Engineer: Which surface does the binder cover?

Analyst: A largely helical patch of a DUF982 domain-containing protein from the Rhizobium/Agrobacterium group. It spans an acidic helix, the loop after it and a neighbouring helix with basic residues. Every structure and outcome here comes from prediction, without any lab measurement.

Engineer: The target sequence is: MANTLFDKPLFVKTSRYVQELASLEDVFDFLDEWPIDKRGDTYEVLSKACRMAAQGIFPLPAIRENVRRFLLKERVLANIEEVPLFAGRTTDRNLGS

The starting antibody Fv is: VH: QVQLQESGAELVRPGASVKLSCKASGYNSKNYYINWVKQRPGQGLEWIGNIILSSGDTNYNQKFKDKATLTVDKSSNTAYIQLSSPTSEDSAVYYCTRIGERRSYWGQGTTLTVSA VL: DIQLTQSPALMSASPGEKVTMTCSASSSVDMLYWYQQKPRSSPKPWIYLTSNLQSGVPARFSGSGSGTSYSLTISSMEAEDAATYYCQQSSRSSITFGGGTKLELK

Computed backbone of the complex, before any changes:
């Protein structure tokens, strides 16, 4: 929608790389790739909250926090100390277009 | 990049078994649905069903549950649709597609012609 | 399950005209998607999550709606916009398409 950019990005550690989630759009891309066999209640709640945020119903800062908690629970949240601050800026963080 | 490559056009006689394929490639995991969509000449899009590449689990549109069988070959990352007892009403373009919340990717379509 | 009804089935517009087409759902849907299809081509993703343009879609396109009533609007018709447009919804693990609106250049 209008502003979907987080004030600070979140980082997801995968098997061999770190994925940056800087926006609601990045979160939708991440959720689309989340393993189907792991799509339980917390995934469904988060997915619905993200759709509500896309409609302007749910506030974006609350989405960032919900995503952070999801990543933590799934043990894939990368801390800022584990990720070089500017690594992959143009490839991982750009809004795209 | 995610790419879906479908098998080539097919011409079959009524009742002959036919099996179309969709090979998925790209950087993404196998944990997503491959959907099959039918489009008859000059007609709209009809969802047939989907299958998870990694598990083979399926969901079917009830209209097609007795017509279509969806399978996967996990080792080749390929999804298949088999049509039972084809008739002229099965003549259509068959698309495989991955539909997400933000992005969707479509194969080029496979034209199936069932001779009269 | 949910049926999507698109109106009109066929329409034409001259360059510069505003175009609006609708997609009605038999029951409330969360989000609606739009595809553009030209002859001999697969459908192209056009609008996602009701109102968001896919990359490369001209800014003259917009989508709106909620509940059971949705629309796609072209603020000023261009020749390249002549195509068939389909709406689509996803619920759980099933998908429904509308019947399509064919837009022709007048």
């Amino acid at each position: 929608m209008a502003n979907t950019l987080f004030d600070k990005p979140l980082f997801v550690k995968t098997s061999r790389y770190v994925q940056e989630l800087a926006s609601l759009e990045d979160v939708f891309d991440f959720l689309d790739e989340w393993p189907i066999d792991k799509r339980g209640d917390t995934y469904e709640v988060l997915s619905k909250a993200c759709r509500m945020a896309a409609q302007g119903i749910f506030p974006l800062p609350a989405i960032r926090e919900n995503v952070r908690r999801f990543l933590l629970k799934e043990r894939v949240l990368a801390n800022i100390e584990e990720v070089p601050l500017f690594a992959g800026r143009t490839t991982d963080r750009n809004l795209g277009s | 990049q995610v790419q879906l490559q479908e098998s080539g056009a097919e011409l079959v006689r009524p009742g002959a078994s036919v099996k179309l394929s969709c090979k998925a490639s790209g950087y993404n995991s196998k944990n997503y649905y491959i959907n099959w969509v039918k489009q008859r000449p000059g007609q709209g899009l009809e969802w047939i069903g989907n299958i998870i590449l990694s598990s083979g689990d399926t969901n079917y549109n009830q209209k097609f549950k007795d017509k279509a069988t969806l399978t996967v070959d996990k080792s080749s990352n390929t999804a298949y649709i088999q049509l039972s007892s084809p008739t002229s009403e099965d003549s259509a373009v068959y698309y495989c597609t991955r539909i997400g919340e933000r992005r969707s990717y479509w194969g080029q379509g496979t034209t199936l012609t069932v001779s009269a | 399950d949910i049926q999507l009804t698109q109106s009109p089935a066929l329409m034409s517009a001259s360059p510069g005209e505003k175009v609006t087409m609708t997609c009605s759902a038999s029951s409330s849907v969360d989000m609606l998607y739009w595809y553009q299809q030209k002859p001999r081509s697969s459908p192209k993703p056009w609008i996602y999550l009701t109102s968001n343009l896919q990359s490369g879609v001209p800014a003259r396109f917009s989508g709106s709606g909620s509940g059971t009533s949705y629309s796609l609007t072209i603020s000023s018709m261009e020749a390249e916009d002549a195509a068939t447009y389909y709406c689509q919804q996803s619920s759980r693990s099933s998908i429904t398409f509308g019947g399509g609106t064919k837009l022709e250049l007048k």

How do they meet?

Analyst: I number each chain sequentially, with H: for heavy, L: for light and no prefix for the target. CDR-H1 and CDR-H2 lie against the loop at Pro35 and Ile36. CDR-H3 forms salt bridges with Asp29, Glu33 and Arg51, while the light chain reaches Phe28, Arg51 and Gln55.

Engineer: The first candidate changes H:Ser29 to Gln in CDR-H1. I claim it binds better. Do you agree?

Analyst: I disagree; it's predicted to be about equal. Serine only grazes Glu33, whereas glutamine hydrogen-bonds to its backbone, and H:Asn31 gains a backbone bond with Ile36. These additions bring no clear benefit.

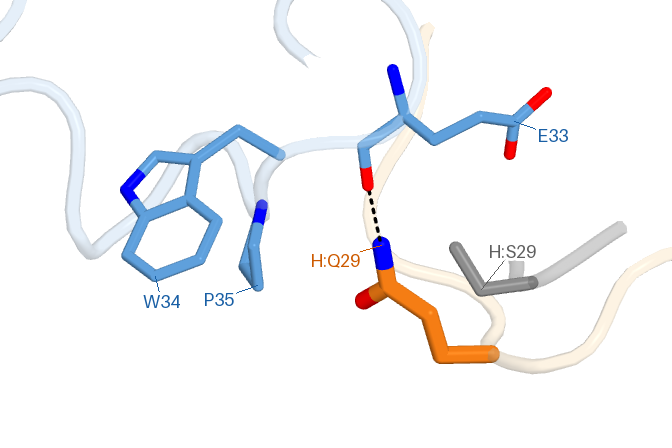
H:Ser29 to Gln beside Glu33, Trp34 and Pro35, with the old side chain gray, the new one orange and target residues blue. Only one of the repeated predictions is pictured each time, with dashes for its possible hydrogen bonds; the text follows the consensus of the predictions, so the two can differ.

Engineer: Does H:Gly100 to Ser, in CDR-H3, favour binding or disfavour it?

Analyst: The prediction disfavours it. Serine rests against Asp32, which glycine hardly meets, and H:Arg98 gains a salt bridge there. But H:Glu101 loses its packing and backbone bond with Asp32, so even a small side chain may disturb this loop.

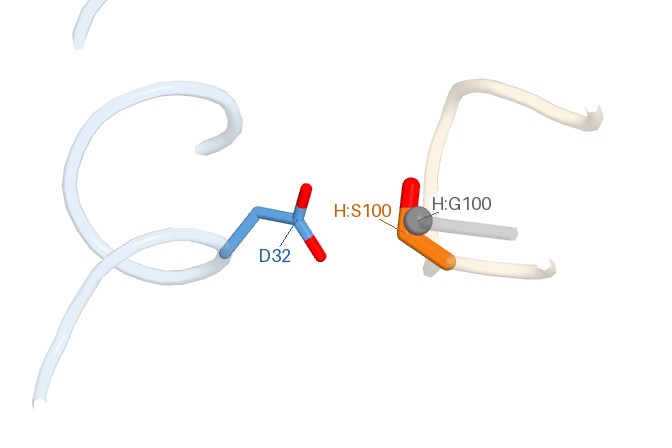
H:Gly100 to Ser beside Asp32.

Engineer: With H:Ser29 to His and H:Asn31 to Ser, is less affinity retained?

Analyst: No, it's predicted to hold more. Histidine bonds to the Glu33 backbone and lies against Pro35. Serine keeps asparagine's Pro35 contact and adds hydrogen bonds with Ile36 and Asp37, although H:Glu101 loses some packing. A small polar residue plausibly lets the two loops approach closely, but I can't divide the credit. Both mutations enter the parent sequence, the best design so far.

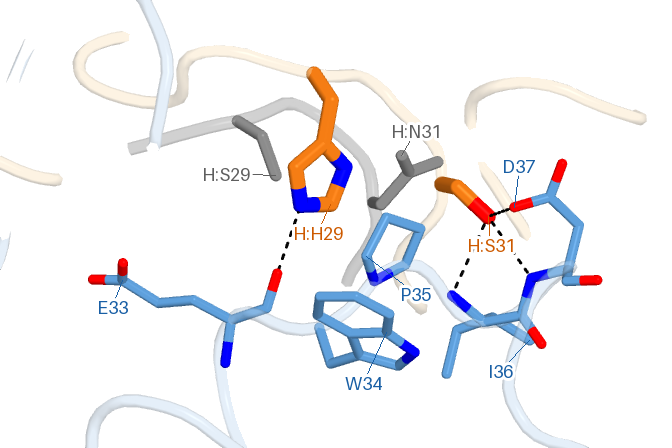
H:Ser29 to His and H:Asn31 to Ser along the stretch from Glu33 to Asp37.

Engineer: Suppose I say H:Gly100 to Asp with L:Tyr33 to Phe improves binding.

Analyst: I'd disagree; it's predicted to be far worse, with no reliable pose from which to read contacts. The original residues only brush Asp32 and Arg51, respectively. A new carboxylate near Asp32 could be repelled, though the lost tyrosine hydroxyl may also matter.

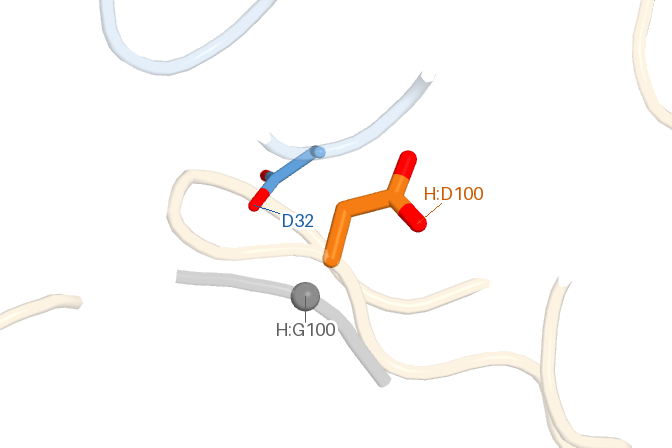
H:Gly100 to Asp near Asp32, with the variant laid onto the parent sequence's pose.

Engineer: Does H:Arg102 to Asn help or hinder?

Analyst: It hinders predicted binding. Arginine lies along Glu25 and Asp29, forming a salt bridge with the latter. Asparagine keeps the backbone bond to Asp32 and touches Phe28, but offers Asp29 only a hydrogen bond. The acidic helix seems to prefer a long, positive side chain here.

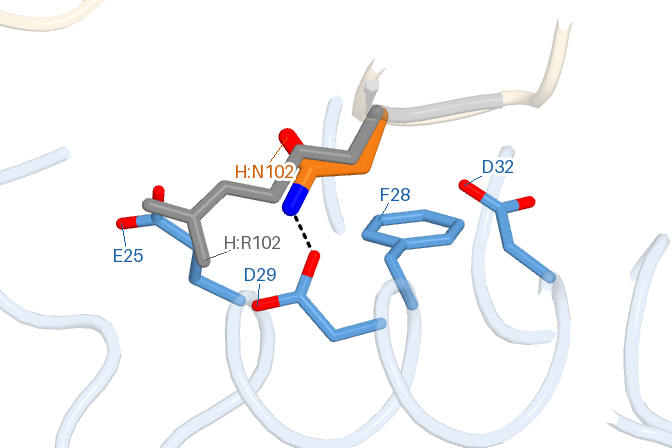
H:Arg102 to Asn among Glu25, Phe28, Asp29 and Asp32.

Engineer: Do H:Gly100 to Leu, L:Tyr33 to Trp and L:Leu49 to Val together leave less affinity?

Analyst: Yes, less is predicted. Leucine presses on Asp32, tryptophan finds no lasting contact, and the shorter valine in CDR-L2 loses Phe28. H:Arg98, H:Glu101 and H:Arg102 each shed a contact too. Crowding in CDR-H3 and lost nonpolar packing are both possible causes.

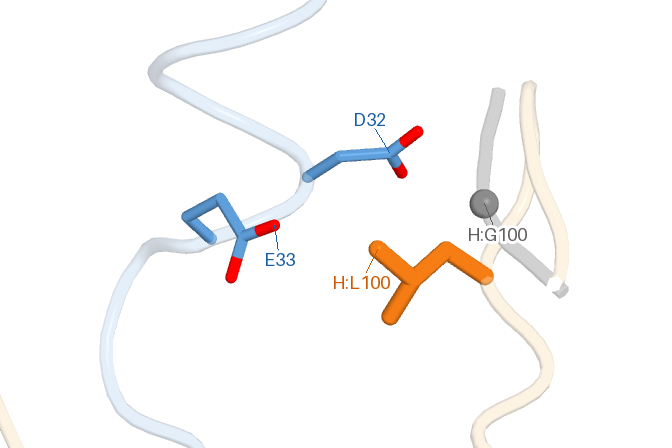
H:Gly100 to Leu beside Asp32 and Glu33.

Engineer: My next claim is that H:Glu101 to Ile makes a better binder.

Analyst: The prediction agrees. Glutamate's salt bridge with Arg51 goes, but isoleucine nestles against Phe28, Leu31, Asp32 and Arg51 while keeping the backbone bond to Asp32. L:Leu49 also gains contact with Arg51. Filling this partly nonpolar site between the helices appears worth more than the charge pair. Isoleucine joins the parent sequence.

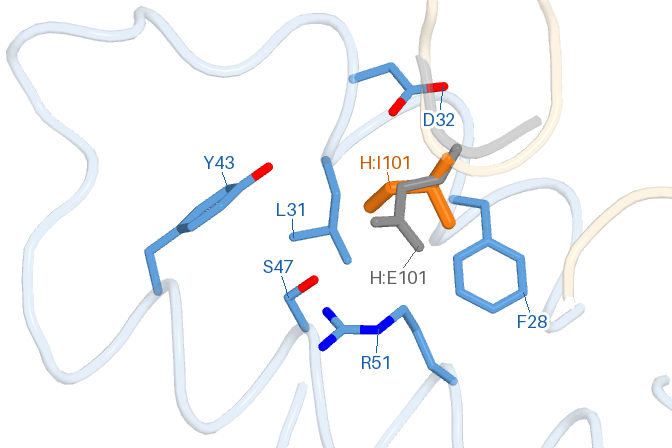
H:Glu101 to Ile among Phe28, Leu31, Asp32, Tyr43, Ser47 and Arg51.

Engineer: Is H:Tyr33 to Lys favourable or unfavourable?

Analyst: Neither, the model suggests. Both residues rest on Ile36, so lysine's hydrocarbon stem can apparently stand in for the ring.

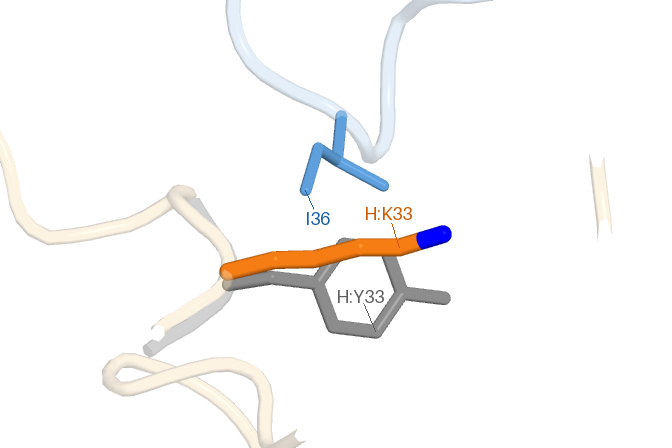
H:Tyr33 to Lys beside Ile36.

Engineer: Does L:Met31 to Gln, in CDR-L1, cost affinity?

Analyst: No, predicted affinity stays about the same. Glutamine lies against Arg51 as methionine does, and its neutral amide adds no new bond.

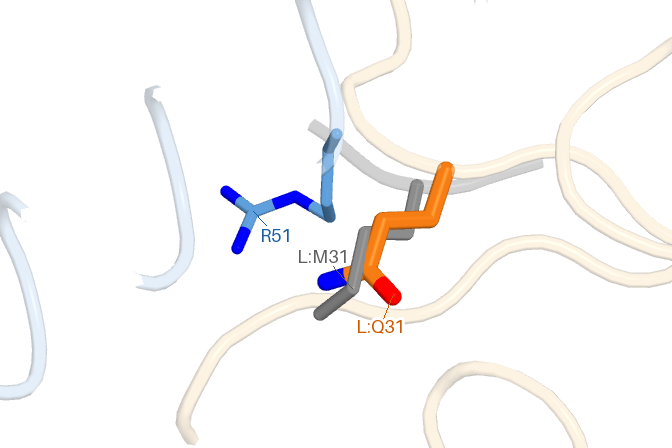
L:Met31 to Gln beside Arg51.

Engineer: Would you agree that L:Leu49 to Thr binds better?

Analyst: No, it's expected to bind worse. Leucine spans Phe28 and Arg51, while the shorter, more polar threonine keeps only Arg51. This single mutation suggests that nonpolar contact with the ring matters.

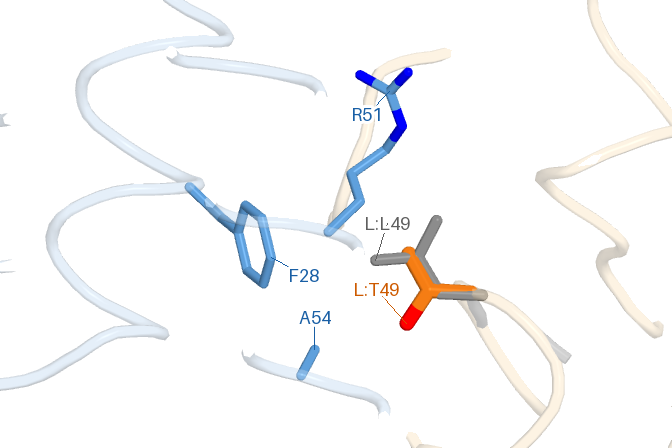
L:Leu49 to Thr near Phe28, Arg51 and Ala54.

Engineer: Which way do H:Tyr32 to Arg, H:Arg98 to Gly and L:Leu49 to Gln move binding?

Analyst: Sharply downward, in the prediction. The new arginine pairs with Glu33, where tyrosine only skims Ile36. However, glycine gives up H:Arg98's salt bridge with Glu33 and its bond to the Asp32 backbone. Glutamine keeps Phe28, but both it and H:Ile101 lose Arg51. The new charge pair evidently doesn't cover the combined losses.

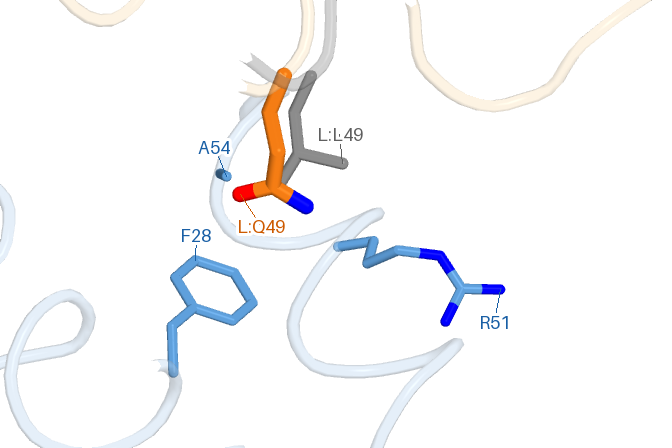
L:Leu49 to Gln near Phe28, Arg51 and Ala54.

Engineer: Is affinity lower with H:His29 back to Ser, H:Tyr32 to Phe and L:Met31 to Trp?

Analyst: No, it's computed to be about the same. Serine gives up histidine's hold on Glu33 and Pro35, and H:Ser31 loses several hydrogen bonds. Phenylalanine, like tyrosine, hardly meets Ile36. Tryptophan keeps Arg51 and adds Lys48, which may offset the losses. The parent sequence stays unchanged.

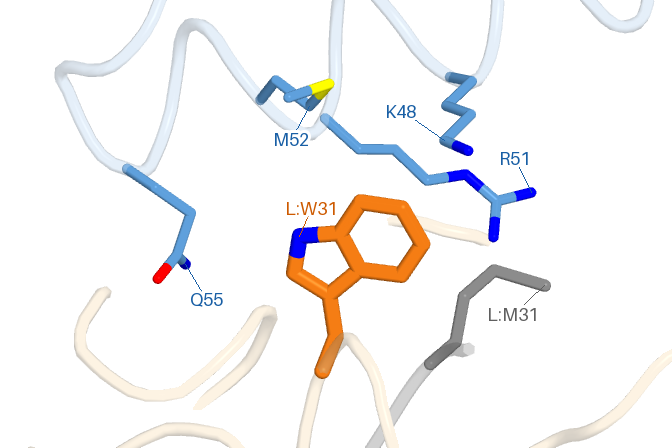
L:Met31 to Trp near Lys48, Arg51, Met52 and Gln55.

Engineer: I propose that H:Ser31 to Thr with H:Arg98 to Thr is an improvement.

Analyst: I disagree; predicted binding is worse. H:Thr31 touches Glu33 in place of serine's contacts from Pro35 to Asp37, and H:Thr98 has no stable partner. H:His29 lets go too, although H:Tyr32 gains a bond to Glu33. The extra methyl at H:31 may spoil a close fit, but the lost arginine could equally be responsible.

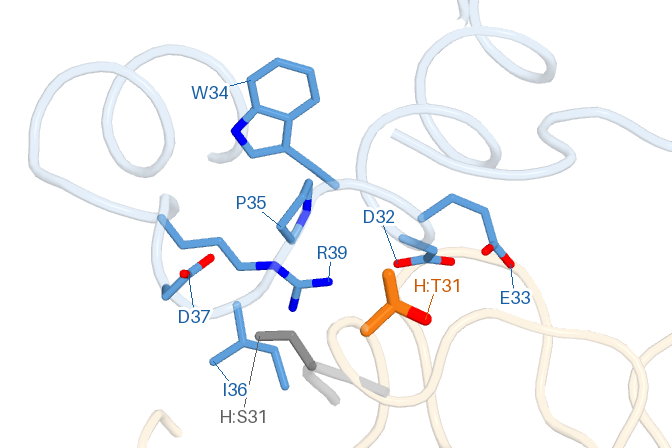
H:Ser31 to Thr near the stretch from Asp32 to Asp37, and Arg39.

Engineer: Do H:Arg102 to Ser, H:Arg103 to Ala and L:Asn52 to Leu favour binding?

Analyst: They strongly disfavour it in the model. Both salt bridges with Asp29 disappear: serine keeps only Phe28, and alanine makes no sustained contact. Leucine settles onto Ala54, which asparagine just brushes, but that probably counts for little against such a weakened grip on the acidic helix.

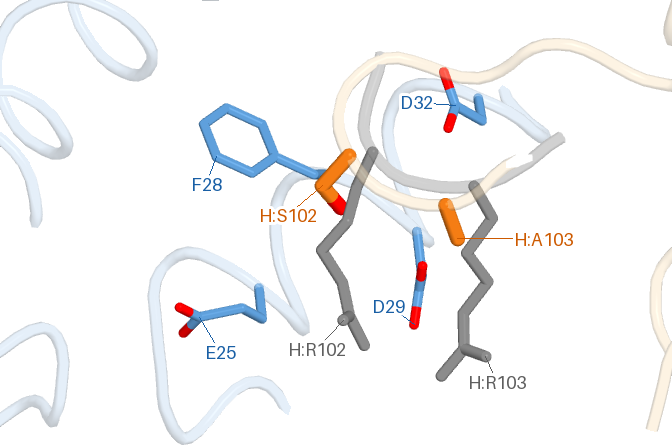
H:Arg102 to Ser and H:Arg103 to Ala near Glu25, Phe28, Asp29 and Asp32.

Engineer: Does combining H:Arg98 to Thr, L:Asp30 to Glu and L:Tyr48 to Asn retain less affinity?

Analyst: Yes, far less is predicted. The longer glutamate turns a faint Arg51 contact into a salt bridge and bonds to Gln55 through its backbone. Yet threonine again loses Asp32 and Glu33, and asparagine drops the framework tyrosine's light touch on Glu25 and Phe28. Either loss could contribute.

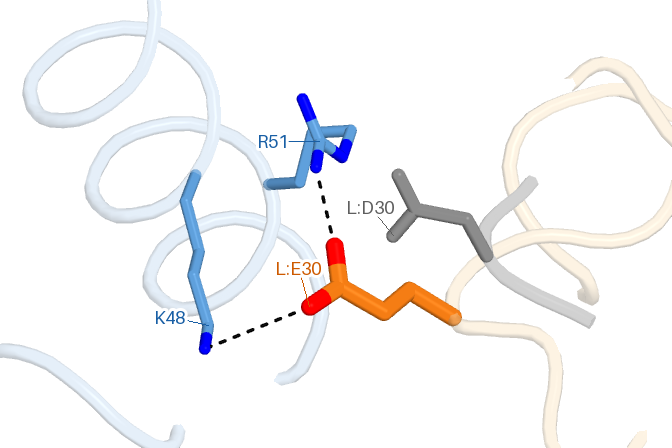
L:Asp30 to Glu near Lys48 and Arg51.

Engineer: Take H:Ser31 to Arg with H:Arg103 to Asp. I claim better binding.

Analyst: The prediction disagrees; it's much worse. The bulky arginine keeps Pro35 but none of serine's hydrogen bonds, and H:His29 loses its contacts. Aspartate replaces a salt bridge with a negative charge close to Asp29. Poor fit and repulsion may well act together.

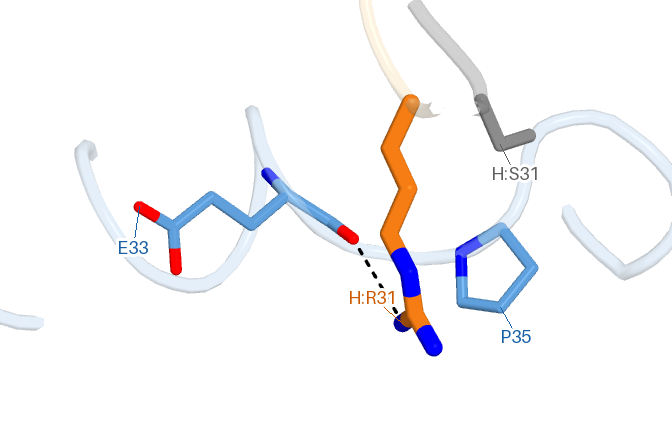
H:Ser31 to Arg near Glu33 and Pro35, with the old binder laid onto the new pose.

Engineer: Do H:Tyr32 to Phe, H:Arg103 to Leu and L:Met31 to Glu help or hinder?

Analyst: They help predicted binding, and all three enter the parent sequence. Phenylalanine still only skims Ile36. Leucine gives up the Asp29 salt bridge but lies across Asp29, Asp32 and Glu33, with a backbone bond to Asp32. Glutamate turns methionine's Arg51 contact into a salt bridge. H:Ile101 loses Leu31. Broader packing and the new charge pair are both plausible gains, though neither is isolated.

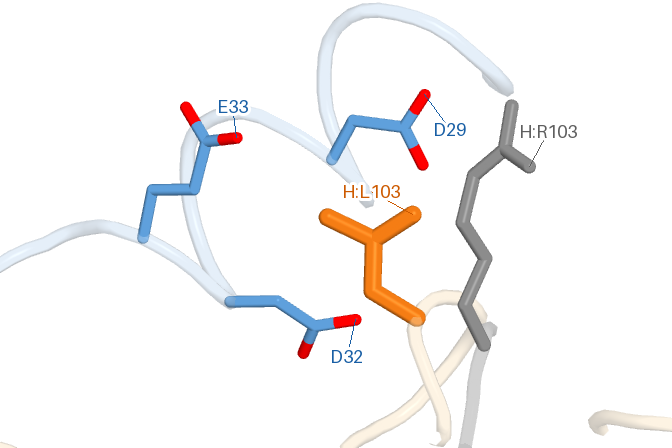
H:Arg103 to Leu beside Asp29, Asp32 and Glu33.

Engineer: With H:Tyr33 to His and H:Arg102 to Tyr, does affinity fall?

Analyst: Yes, it's predicted to fall steeply. Histidine scarcely reaches Ile36. The new tyrosine keeps Glu25 and Phe28 but loses arginine's Asp29 salt bridge and Asp32 backbone bond. H:His29 and H:Ser31 also lose hydrogen bonds, while H:Ile101 gains some packing. This fits a need for charge at H:102, although histidine may share the blame.

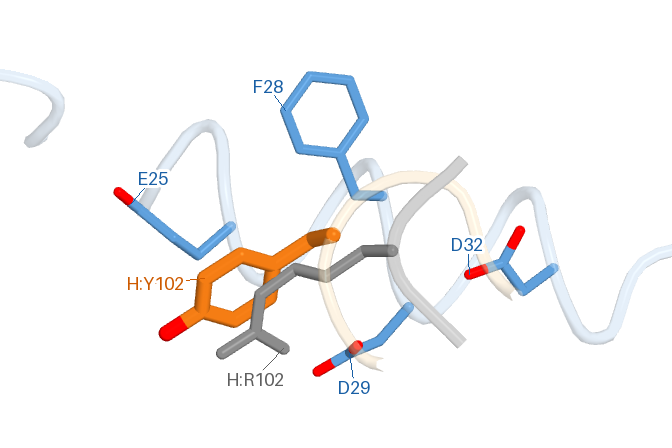
H:Arg102 to Tyr among Glu25, Phe28, Asp29 and Asp32.

Engineer: Which design is best overall?

Analyst: The one carrying H:His29, H:Ser31, H:Phe32, H:Ile101, H:Leu103 and L:Glu31. It has a confidently modelled interface and far better predicted binding than the start.

Its sequence is: VH: QVQLQESGAELVRPGASVKLSCKASGYNHKSFYINWVKQRPGQGLEWIGNIILSSGDTNYNQKFKDKATLTVDKSSNTAYIQLSSPTSEDSAVYYCTRIGIRLSYWGQGTTLTVSA VL: DIQLTQSPALMSASPGEKVTMTCSASSSVDELYWYQQKPRSSPKPWIYLTSNLQSGVPARFSGSGSGTSYSLTISSMEAEDAATYYCQQSSRSSITFGGGTKLELK

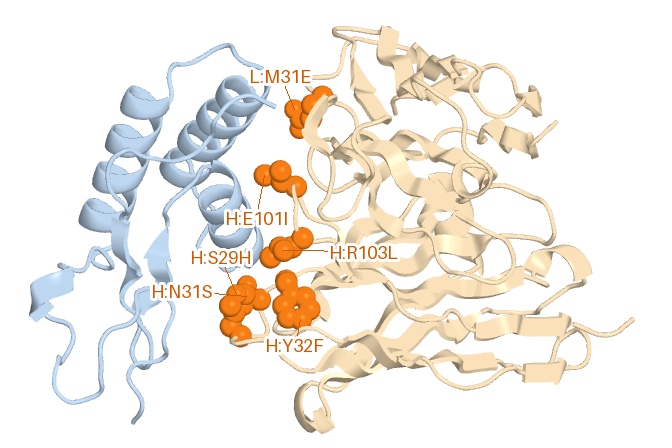
The whole final complex, with the target pale blue, the binder pale orange and side chains that differ from the start as orange spheres.

Engineer: So what does this target want from a binder?

Analyst: The predictions favour nonpolar side chains against Phe28 and Arg51, namely H:Ile101 and L:Leu49, with an acidic L:Glu31 nearby to pair with Arg51. Along the acidic helix, they favour H:Arg102 for Asp29 and backbone bonds from CDR-H3 to Asp32. H:103 can trade its charge for leucine's packing. H:Arg98 looks worth keeping, though it is never changed alone.

At the target's loop, they favour a small, polar H:Ser31 alongside H:His29, and enough reach at H:33 to cover Ile36, from tyrosine or lysine. They disfavour any side chain tried at H:100, larger replacements for H:Ser31, shorter residues at L:49, loss of the charge at H:102, and acidic residues facing Asp29 or Asp32.